The starting design is an 87-residue helical minibinder directed at subunit G of carbon monoxide dehydrogenase from Pseudomonadota.

Target: MDLTGSYTIPAKQSAVWAALNDPDILKECIPGCETLSMLSETEFAATIVAKIGPLKARFTGRVELSEIDPDNGYRIRGEGSGGVAGFAKGGARVHLQGAGDGTVLTYEIEAQISGKLAQLGSRLITGVVNSMAEKFFTTLVSKVTLGGPTEDGSSNA

Starting design: DEEVFRRFGLSREEREITRDVMSRFRRERRRIREEAEENGEPEDELQDRILAAYLKHQRDLREQLPDGFSDDVFQAFMYHLFENFLQ

In silico complex, binder last:
């Protein structure tokens, strides 16, 4: 399945790029992320607990960054095992482009689920992936804006 | 449940069928969790039993709903039903 989207982020492109490469920020952005460890500058090991329909699945796996164009984007590829729940494989392309005082982030996500979780149906799986992407980028935006008082600026919008 | 029923145009009878099937699934899922706790069942086995129960009730619901639901529409219905009521 494939998902695309974009975000207009009120932060400099270099700040958005730095956050996308900061493992502490990434761990906070990934919903259900229990562990995230750098194996190298371009490879991470992660454990993520996701609620997928009636099930809770723990995926352990690896993520690799490639096609790195500093400040402008990269490709993410990953795969993980959820035990009896199955196997997940996916990736994303992320692009950044400056727009005045801010940054336009665009993404293309691909994901494949096999095993018992696939029996839940593609609509449910797509919904979960989309929800996880939205939470990731919403959290990222929060981290790269100057952390202005979220209670004042976000409470009523 | 009411928003989902309205969105998918369920008749009064179809809503009753859906509520009954979902109620039976919730009771079975609770029973499965209670048994797993009592027996110290590994998480993997617990999740497998919940999946089997879900698929059983999904098939039961599919068979009882009228043929006006294509497979694609039924999958969308199930997604919204779980998103709104089984969080």
């Amino acid at each position: 399945m494939d998902l695309t989207g974009s975000y207009t982020i009120p932060a400099k492109q270099s700040a958005v790029w730095a956050a996308l490469n900061d493992p502490d920020i990434l761990k906070e952005c990934i919903p259900g992320c229990e562990t995230l460890s750098m194996l190298s500058e371009t490879e991470f090991a992660a454990t993520i607990v996701a609620k997928i329909g009636p099930l809770k699945a723990r995926f352990t796996g690896r993520v690799e960054l490639s096609e790195i164009d500093p400040d402008n984007g990269y490709r993410i590829r990953g795969e993980g095992s959820g035990g009896v729940a199955g196997f997940a494989k996916g990736g994303a392309r992320v692009h950044l482009q400056g727009a005045g005082d801010g940054t336009v982030l665009t993404y293309e996500i691909e994901a494949q689920i096999s095993g018992k979780l696939a029996q839940l149906g593609s609509r449910l799986i797509t919904g979960v992936v989309n929800s996880m992407a939205e939470k990731f980028f919403t959290t990222l935006v929060s981290k790269v804006t100057l952390g202005g008082p979220t209670e004042d600026g976000s409470s009523n919008a | 449940d009411e928003e989902v029923f309205r969105r998918f145009g369920l008749s009064r009878e179809e809503r009753e069928i859906t509520r009954d099937v979902m109620s039976r699934f919730r009771r079975e899922r609770r029973r499965i969790r209670e048994e797993a706790e009592e027996n110290g069942e590994p998480e993997d086995e617990l999740q497998d039993r919940i999946l089997a129960a879900y698929l059983k009730h999904q098939r039961d619901l599919r068979e009882q709903l009228p043929d006006g639901f294509s497979d694609d529409v039924f999958q969308a219905f199930m997604y919204h039903l779980f998103e709104n009521f089984l969080q």

The binder meets the target with its third and fourth helices. The third lies across the target's Pro54, Leu55, Lys116 and Leu120, while the fourth runs along the target helix carrying Arg123, Leu124 and Gly127. Every structure and binding effect here is computed, with nothing measured. Each design is compared with the parent sequence, meaning the best one up to that point.

## Position 50

The binder's Ile50 rests against the target's Pro54 and Leu55. What does I50L do to the strength of the complex?

It is predicted to weaken it, so Ile50 stays. No reliable pose emerges for this design. Leucine is the same size as isoleucine but branches farther from the backbone, which suggests that shape matters here.

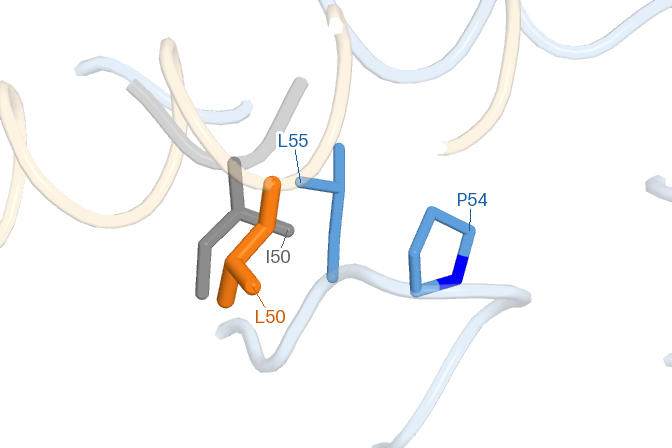
I50L beside the target's Pro54 and Leu55, with the old side chain gray, the new one orange and target residues blue. In every panel, a dashed line is a polar contact in that particular model; the discussion ignores those that don't recur across predictions.

## Positions 33, 76 and 86

In the binder, Arg33 has no steady target contact, Ala76 touches the target's Arg123, and Leu86 grazes its Lys51. How does R33Y/A76L/L86W affect the interaction?

It tightens the modelled interaction, and all three mutations carry forward. Trp86 lies against the target's Lys51, Leu55 and Lys56 and hydrogen-bonds to the Gly53 backbone. Leu76 still meets Arg123, and Tyr33 makes no steady contact. The broad tryptophan ring is a plausible contributor, though its effect is not isolated.

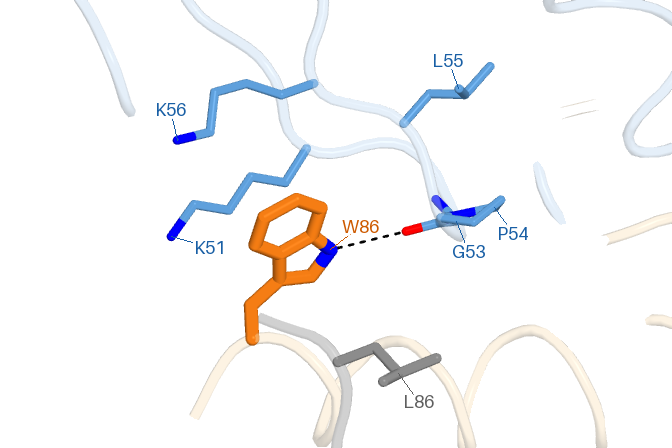
L86W among the target's Lys51, Gly53, Leu55 and Lys56, with the old binder laid onto the new pose.

## Position 29

The binder's Arg29 hydrogen-bonds to the backbone of the target's Pro54. Should we worry that R29Y might wreck binding?

No, it is expected to enhance binding, and it joins the parent sequence. Tyr29 loses the hydrogen bond and only brushes Pro54, so the contacts do not explain the gain.

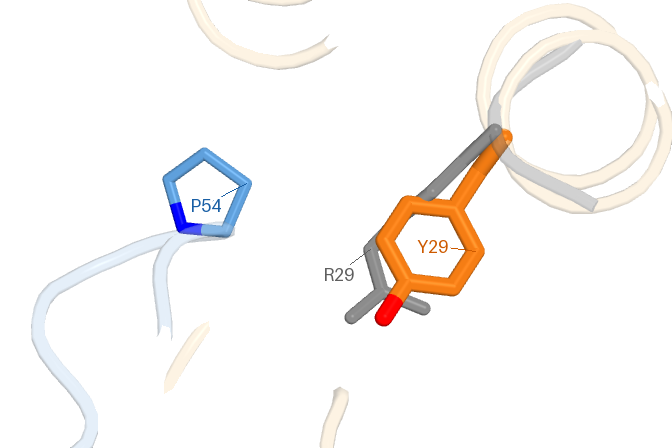
R29Y next to the target's Pro54.

## Positions 48, 72 and 82

The binder's Asp48 and Asp72 form salt bridges with the target's Lys116 and Arg123, respectively, and its Phe82 covers Gly53 and Pro54. Is D48E/D72E/F82L bad news for binding?

No, the prediction is neutral, and the parent sequence stands. The glutamates keep the salt bridges, Leu82 covers the same target residues, and the binder's Phe85 now reaches Pro54. Preserving charge and hydrophobic cover seems to be enough here.

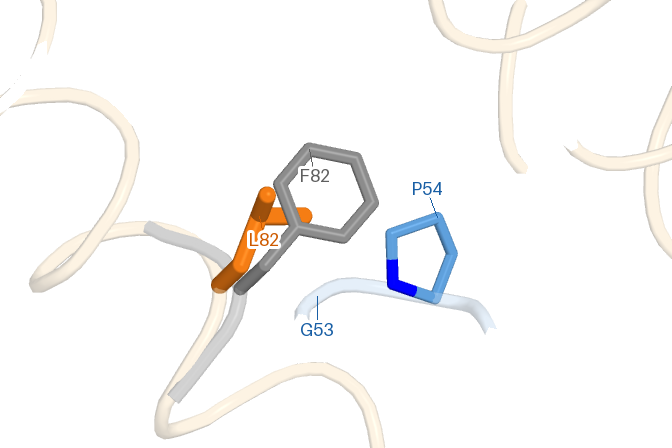
F82L against the target's Gly53 and Pro54.

## Positions 51 and 75

The binder's Leu51 nestles among the target's Leu55, Lys116, Gln119 and Leu120. Its Gln75 hydrogen-bonds to the backbone of the target's Ser122 and Arg123. Should we expect L51Y/Q75R to leave binding intact, or change it?

Predicted binding changes greatly for the worse, and the design is dropped. It has no trustworthy pose. Tyrosine may crowd the leucine's niche, and arginine brings positive charge near Arg123; either could be responsible.

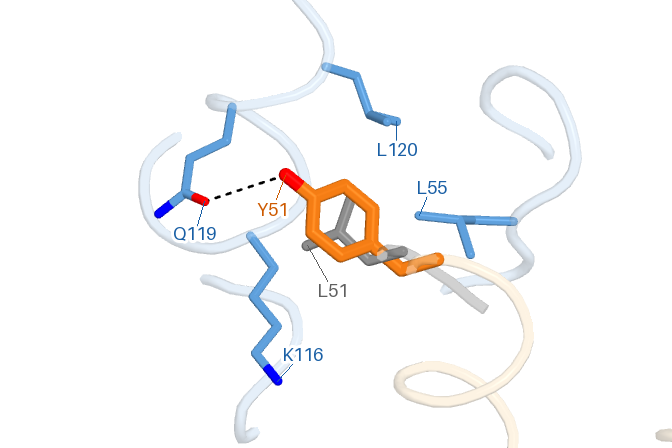
L51Y with the target's Leu55, Lys116, Gln119 and Leu120.

## Positions 51 and 86

The binder's Leu51 occupies that same niche, while Trp86 spreads over the target's Lys51 and its Gly53 to Lys56 stretch. After L51H/W86I, does the binder hold on more or less avidly?

Less avidly, by prediction, so neither mutation is kept. His51 retains most of the packing and hydrogen-bonds to the target's Gln119, but Ile86 has no steady contact. Losing the ring is a likely cost, and a polar histidine between target leucines may add to it.

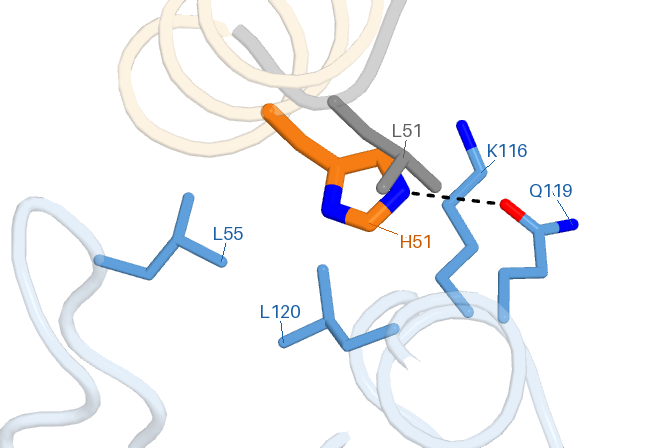
L51H amid the target's Leu55, Lys116, Gln119 and Leu120.

## Positions 66 and 68

Pro66 and Gly68 sit in a binder loop with no steady target contact. What does P66G/G68K do to the strength of the complex?

It strengthens the computed complex and becomes the parent sequence. Neither new residue engages the target. Elsewhere, the binder's Tyr29 and Tyr54 gain hydrogen bonds to the backbone of the target's Pro54 and Leu120, respectively, while Leu51 and Trp86 lose some packing. Perhaps the altered loop lets the helices settle differently.

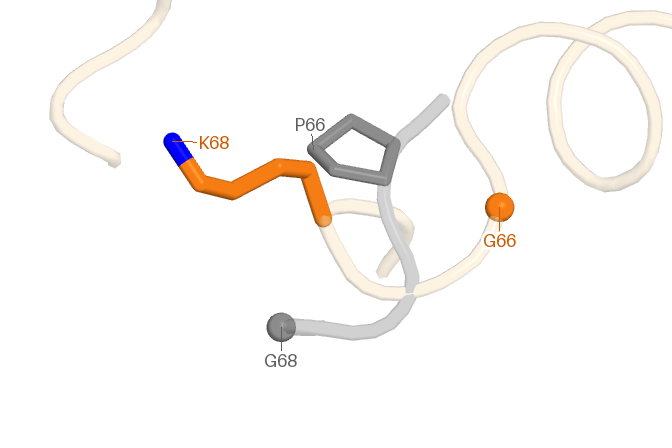
P66G/G68K, with the old binder laid onto the new pose and no target residue close enough to draw.

## Positions 33 and 79

The binder's Tyr33 skims the target's Pro54 and Lys56, and its Tyr79 lies on Leu124, Gly127 and Val128. How does Y33M/Y79F affect the interaction?

The interaction is predicted to tighten, and both mutations carry forward. Met33 has no steady contact, while Phe79 keeps the old contacts and adds the target's Ser131. A ring without a hydroxyl may suit this largely nonpolar patch, although Met33 could also contribute.

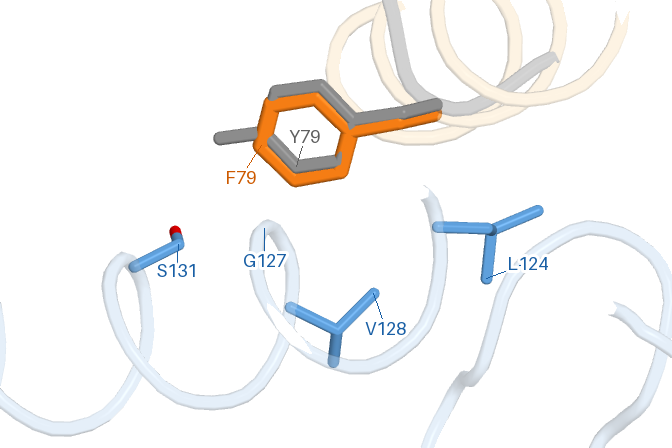
Y79F over the target's Leu124, Gly127, Val128 and Ser131.

## Positions 25 and 82

The binder's Phe25 and Phe82 both press on the target's Pro54, with Phe82 also covering Gly53. Is there reason to fear F25Y/F82L?

Yes, binding is predicted to worsen sharply, and both phenylalanines stay. Tyr25 scarcely reaches Pro54, Leu82 keeps only Gly53, and Tyr29 loses its hold on the proline. F82L was tolerated in an earlier combination, so the cause may be F25Y or the joint loss of cover over Pro54.

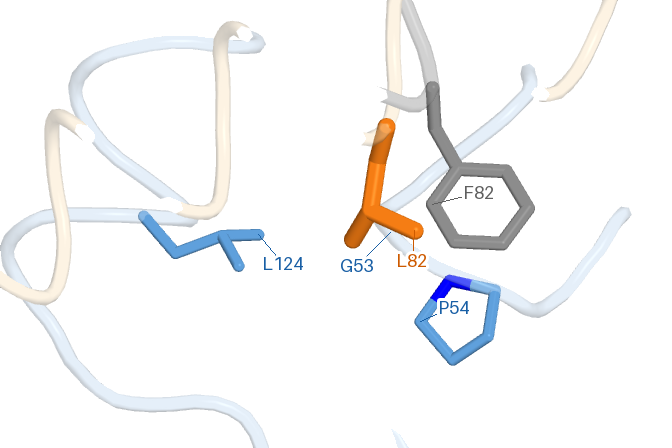
F82L near the target's Gly53, Pro54 and Leu124.

## Positions 44, 54 and 72

The binder's Asp44 touches the target's Val84 and Lys116, and Asp72 pairs with Arg123. Its Tyr54 spans the target's Pro54, Leu120 and Leu124, hydrogen-bonding to the Leu120 backbone. Does D44S/Y54M/D72W spell trouble?

Yes, modelled binding suffers, and the design is set aside. The pose shifts and Ser44 loses steady contact. Met54 gives up the hydrogen bond and the target's Leu124, while Trp72 meets Arg123 without a salt bridge. These losses probably add up, but cannot be separated.

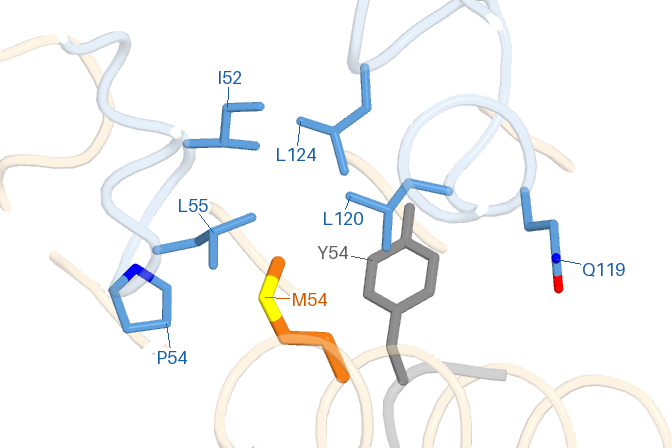
Y54M among the target's Pro54, Leu55, Leu120 and Leu124.

## Position 7

The binder's Arg7 sits near the target's Arg123, another positive charge. Will R7K leave binding intact, or change it?

It should leave predicted binding intact, and Arg7 remains. Lysine is also positive, so any repulsion presumably persists.

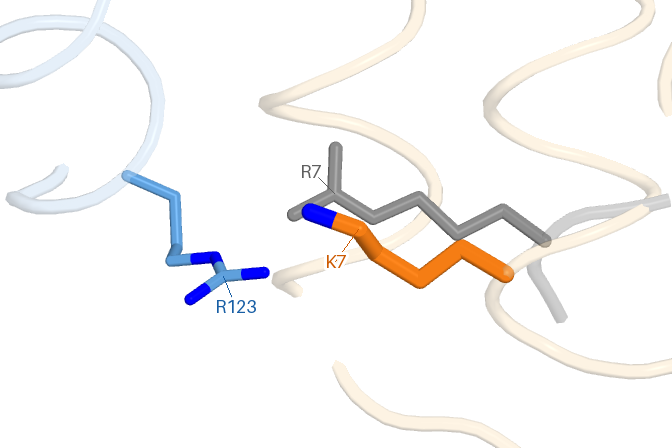
R7K near the target's Arg123.

## Positions 68 and 75

The binder's Lys68 has no steady contact. Its Gln75 fits against the target's Gly121, Arg123 and Leu124, hydrogen-bonding to the Ser122 and Arg123 backbone. After K68P/Q75E, is binding more or less avid?

Apparently neither: computed binding is about the same, and the parent sequence is retained. Pro68 also stays clear of the target. Glu75 loses the Ser122 bond but keeps the rest, probably because its shape is so close to glutamine's.

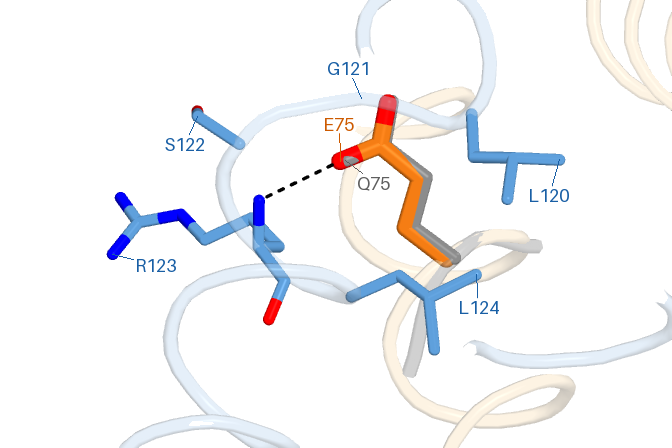
Q75E along the target's Gly121, Ser122, Arg123 and Leu124.

## Positions 75 and 82

The binder's Gln75 lies along the target's Gly121 to Leu124 stretch, and Phe82 covers Gly53 and Pro54. What does Q75W/F82T do to the strength of the complex?

It greatly weakens the predicted complex and is discarded. The pose moves, with Trp75 just grazing the target's Leu124 and Thr82 hardly reaching its partners. Tryptophan may be too bulky for the first site, and threonine too small and polar for the second.

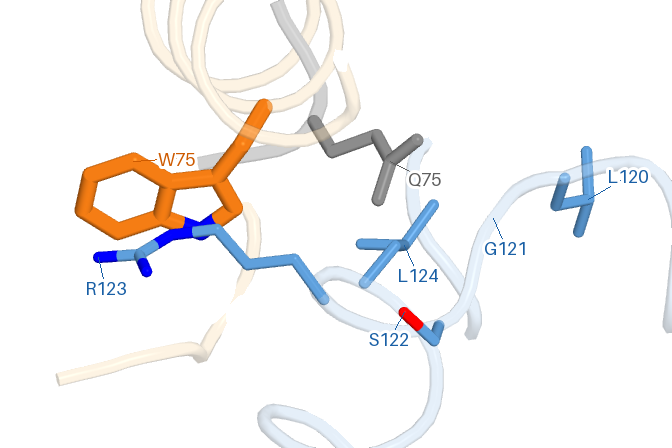
Q75W beside the target's Gly121, Ser122, Arg123 and Leu124.

## Tyrosine at 48

The binder's Asp48 forms a salt bridge with the target's Lys116. How does D48Y affect the interaction?

The modelled interaction holds about steady, so Asp48 stays. Tyr48 leans on the lysine instead, suggesting that the charge pair is dispensable.

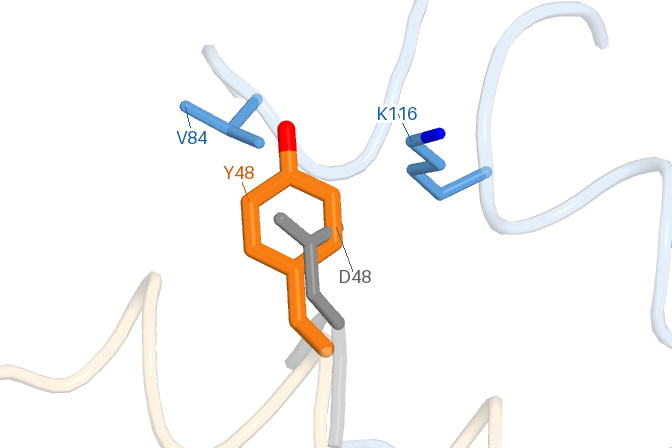
D48Y with the target's Val84 and Lys116.

## Proline at 48

Asp48, the partner of the target's Lys116, lies in the binder's third helix. Should we worry about D48P?

No, it seems to leave predicted binding alone, and the parent sequence is unchanged. Pro48 has no steady contact, though the binder's Glu43 gains a salt bridge to the target's Lys56, which may compensate. Proline often disrupts helices, but may be tolerated this near the start of one.

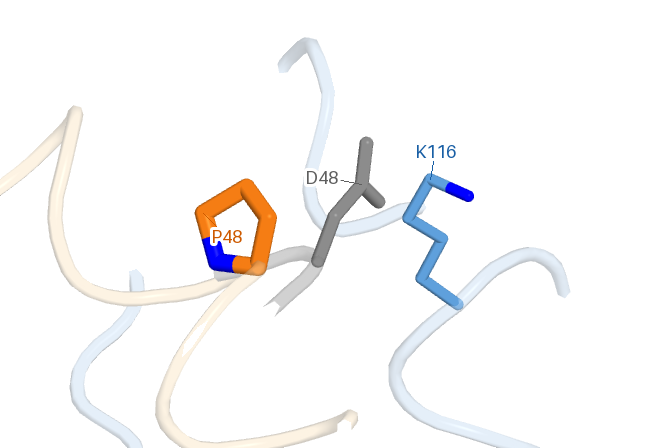
D48P near the target's Lys116.

## Position 47

The binder's Gln47 touches the target's Leu55 and hydrogen-bonds to the Lys56 backbone. Is Q47P bad news?

No, it is neutral in the model, and Gln47 is kept. Pro47 only brushes the target's Leu55, Val84 and Lys116, so the hydrogen bond appears to add little.

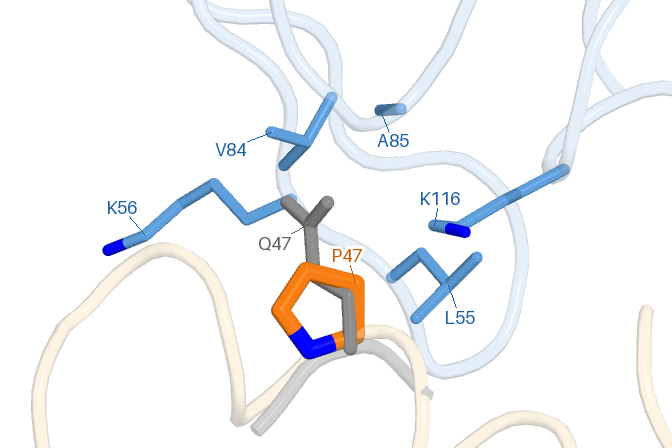
Q47P near the target's Leu55, Lys56, Val84 and Lys116.

## Tryptophan at 48

The binder's Asp48 pairs with the target's Lys116. Should we expect D48W to preserve binding, or change it?

Predicted binding becomes far worse, and the mutation is rejected. Trp48 rests on Lys116, while the binder's distant Glu83 loses its salt bridge to the target's Lys135. Losing Asp48's charge is an unlikely explanation, since tyrosine and proline are tolerated. The larger ring may disturb the fit, though the contacts leave this unsettled.

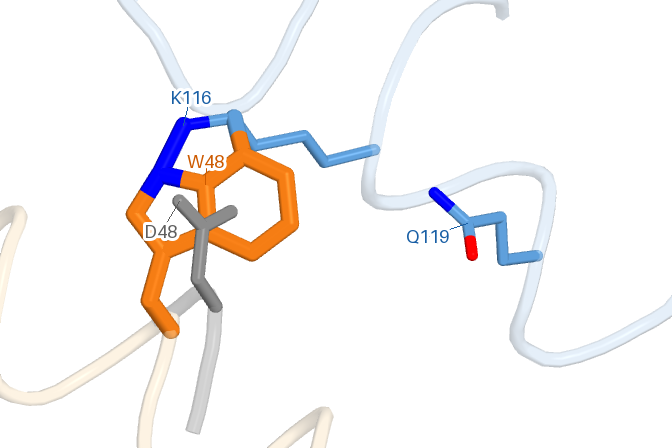
D48W beside the target's Lys116 and Gln119.

## What this target wants

The best design overall is the one produced by Y33M/Y79F. It differs from the start by R29Y/R33M/P66G/G68K/A76L/Y79F/L86W, has a confidently modelled interface, and is predicted to bind far better.

Final design: DEEVFRRFGLSREEREITRDVMSRFRREYRRIMEEAEENGEPEDELQDRILAAYLKHQRDLREQLGDKFSDDVFQLFMFHLFENFWQ

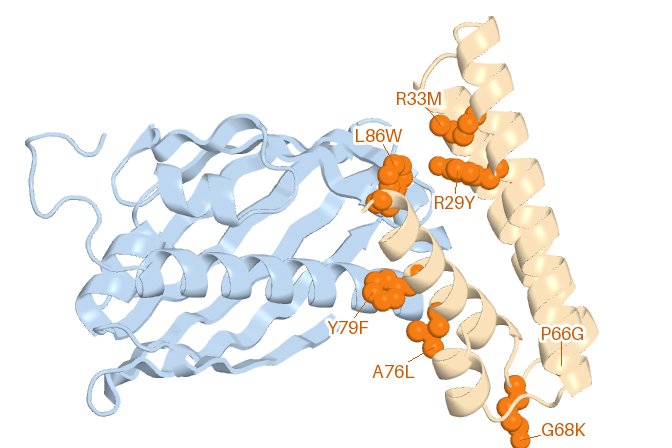
The final complex, with the target pale blue, the binder pale orange and side chains that differ from the start as orange spheres.

The predictions favor close hydrophobic cover around the target's Pro54, supplied by the binder's Phe25, Ile50, Tyr54 and Phe82, with Tyr29 alongside. They also favor Leu51 against the target's Lys116 and Gln119, and the large ring of Trp86 by its Lys51 and Lys56. Along the target helix, the preferred arrangement is glutamine or glutamate at binder position 75, Leu76 and an acidic residue at 72 beside Arg123, and Phe79 over Leu124 to Ser131. Many of these preferences come from combined mutations and are correspondingly tentative.

Binder positions 47 and 48 are more forgiving, and the loop at 66 and 68 appears to matter without touching the target. The predictions argue against leucine at 50 and tryptophan at 48, and more cautiously against bulky replacements at 51 and 75, shrinking Trp86, or thinning the cover over the target's Pro54.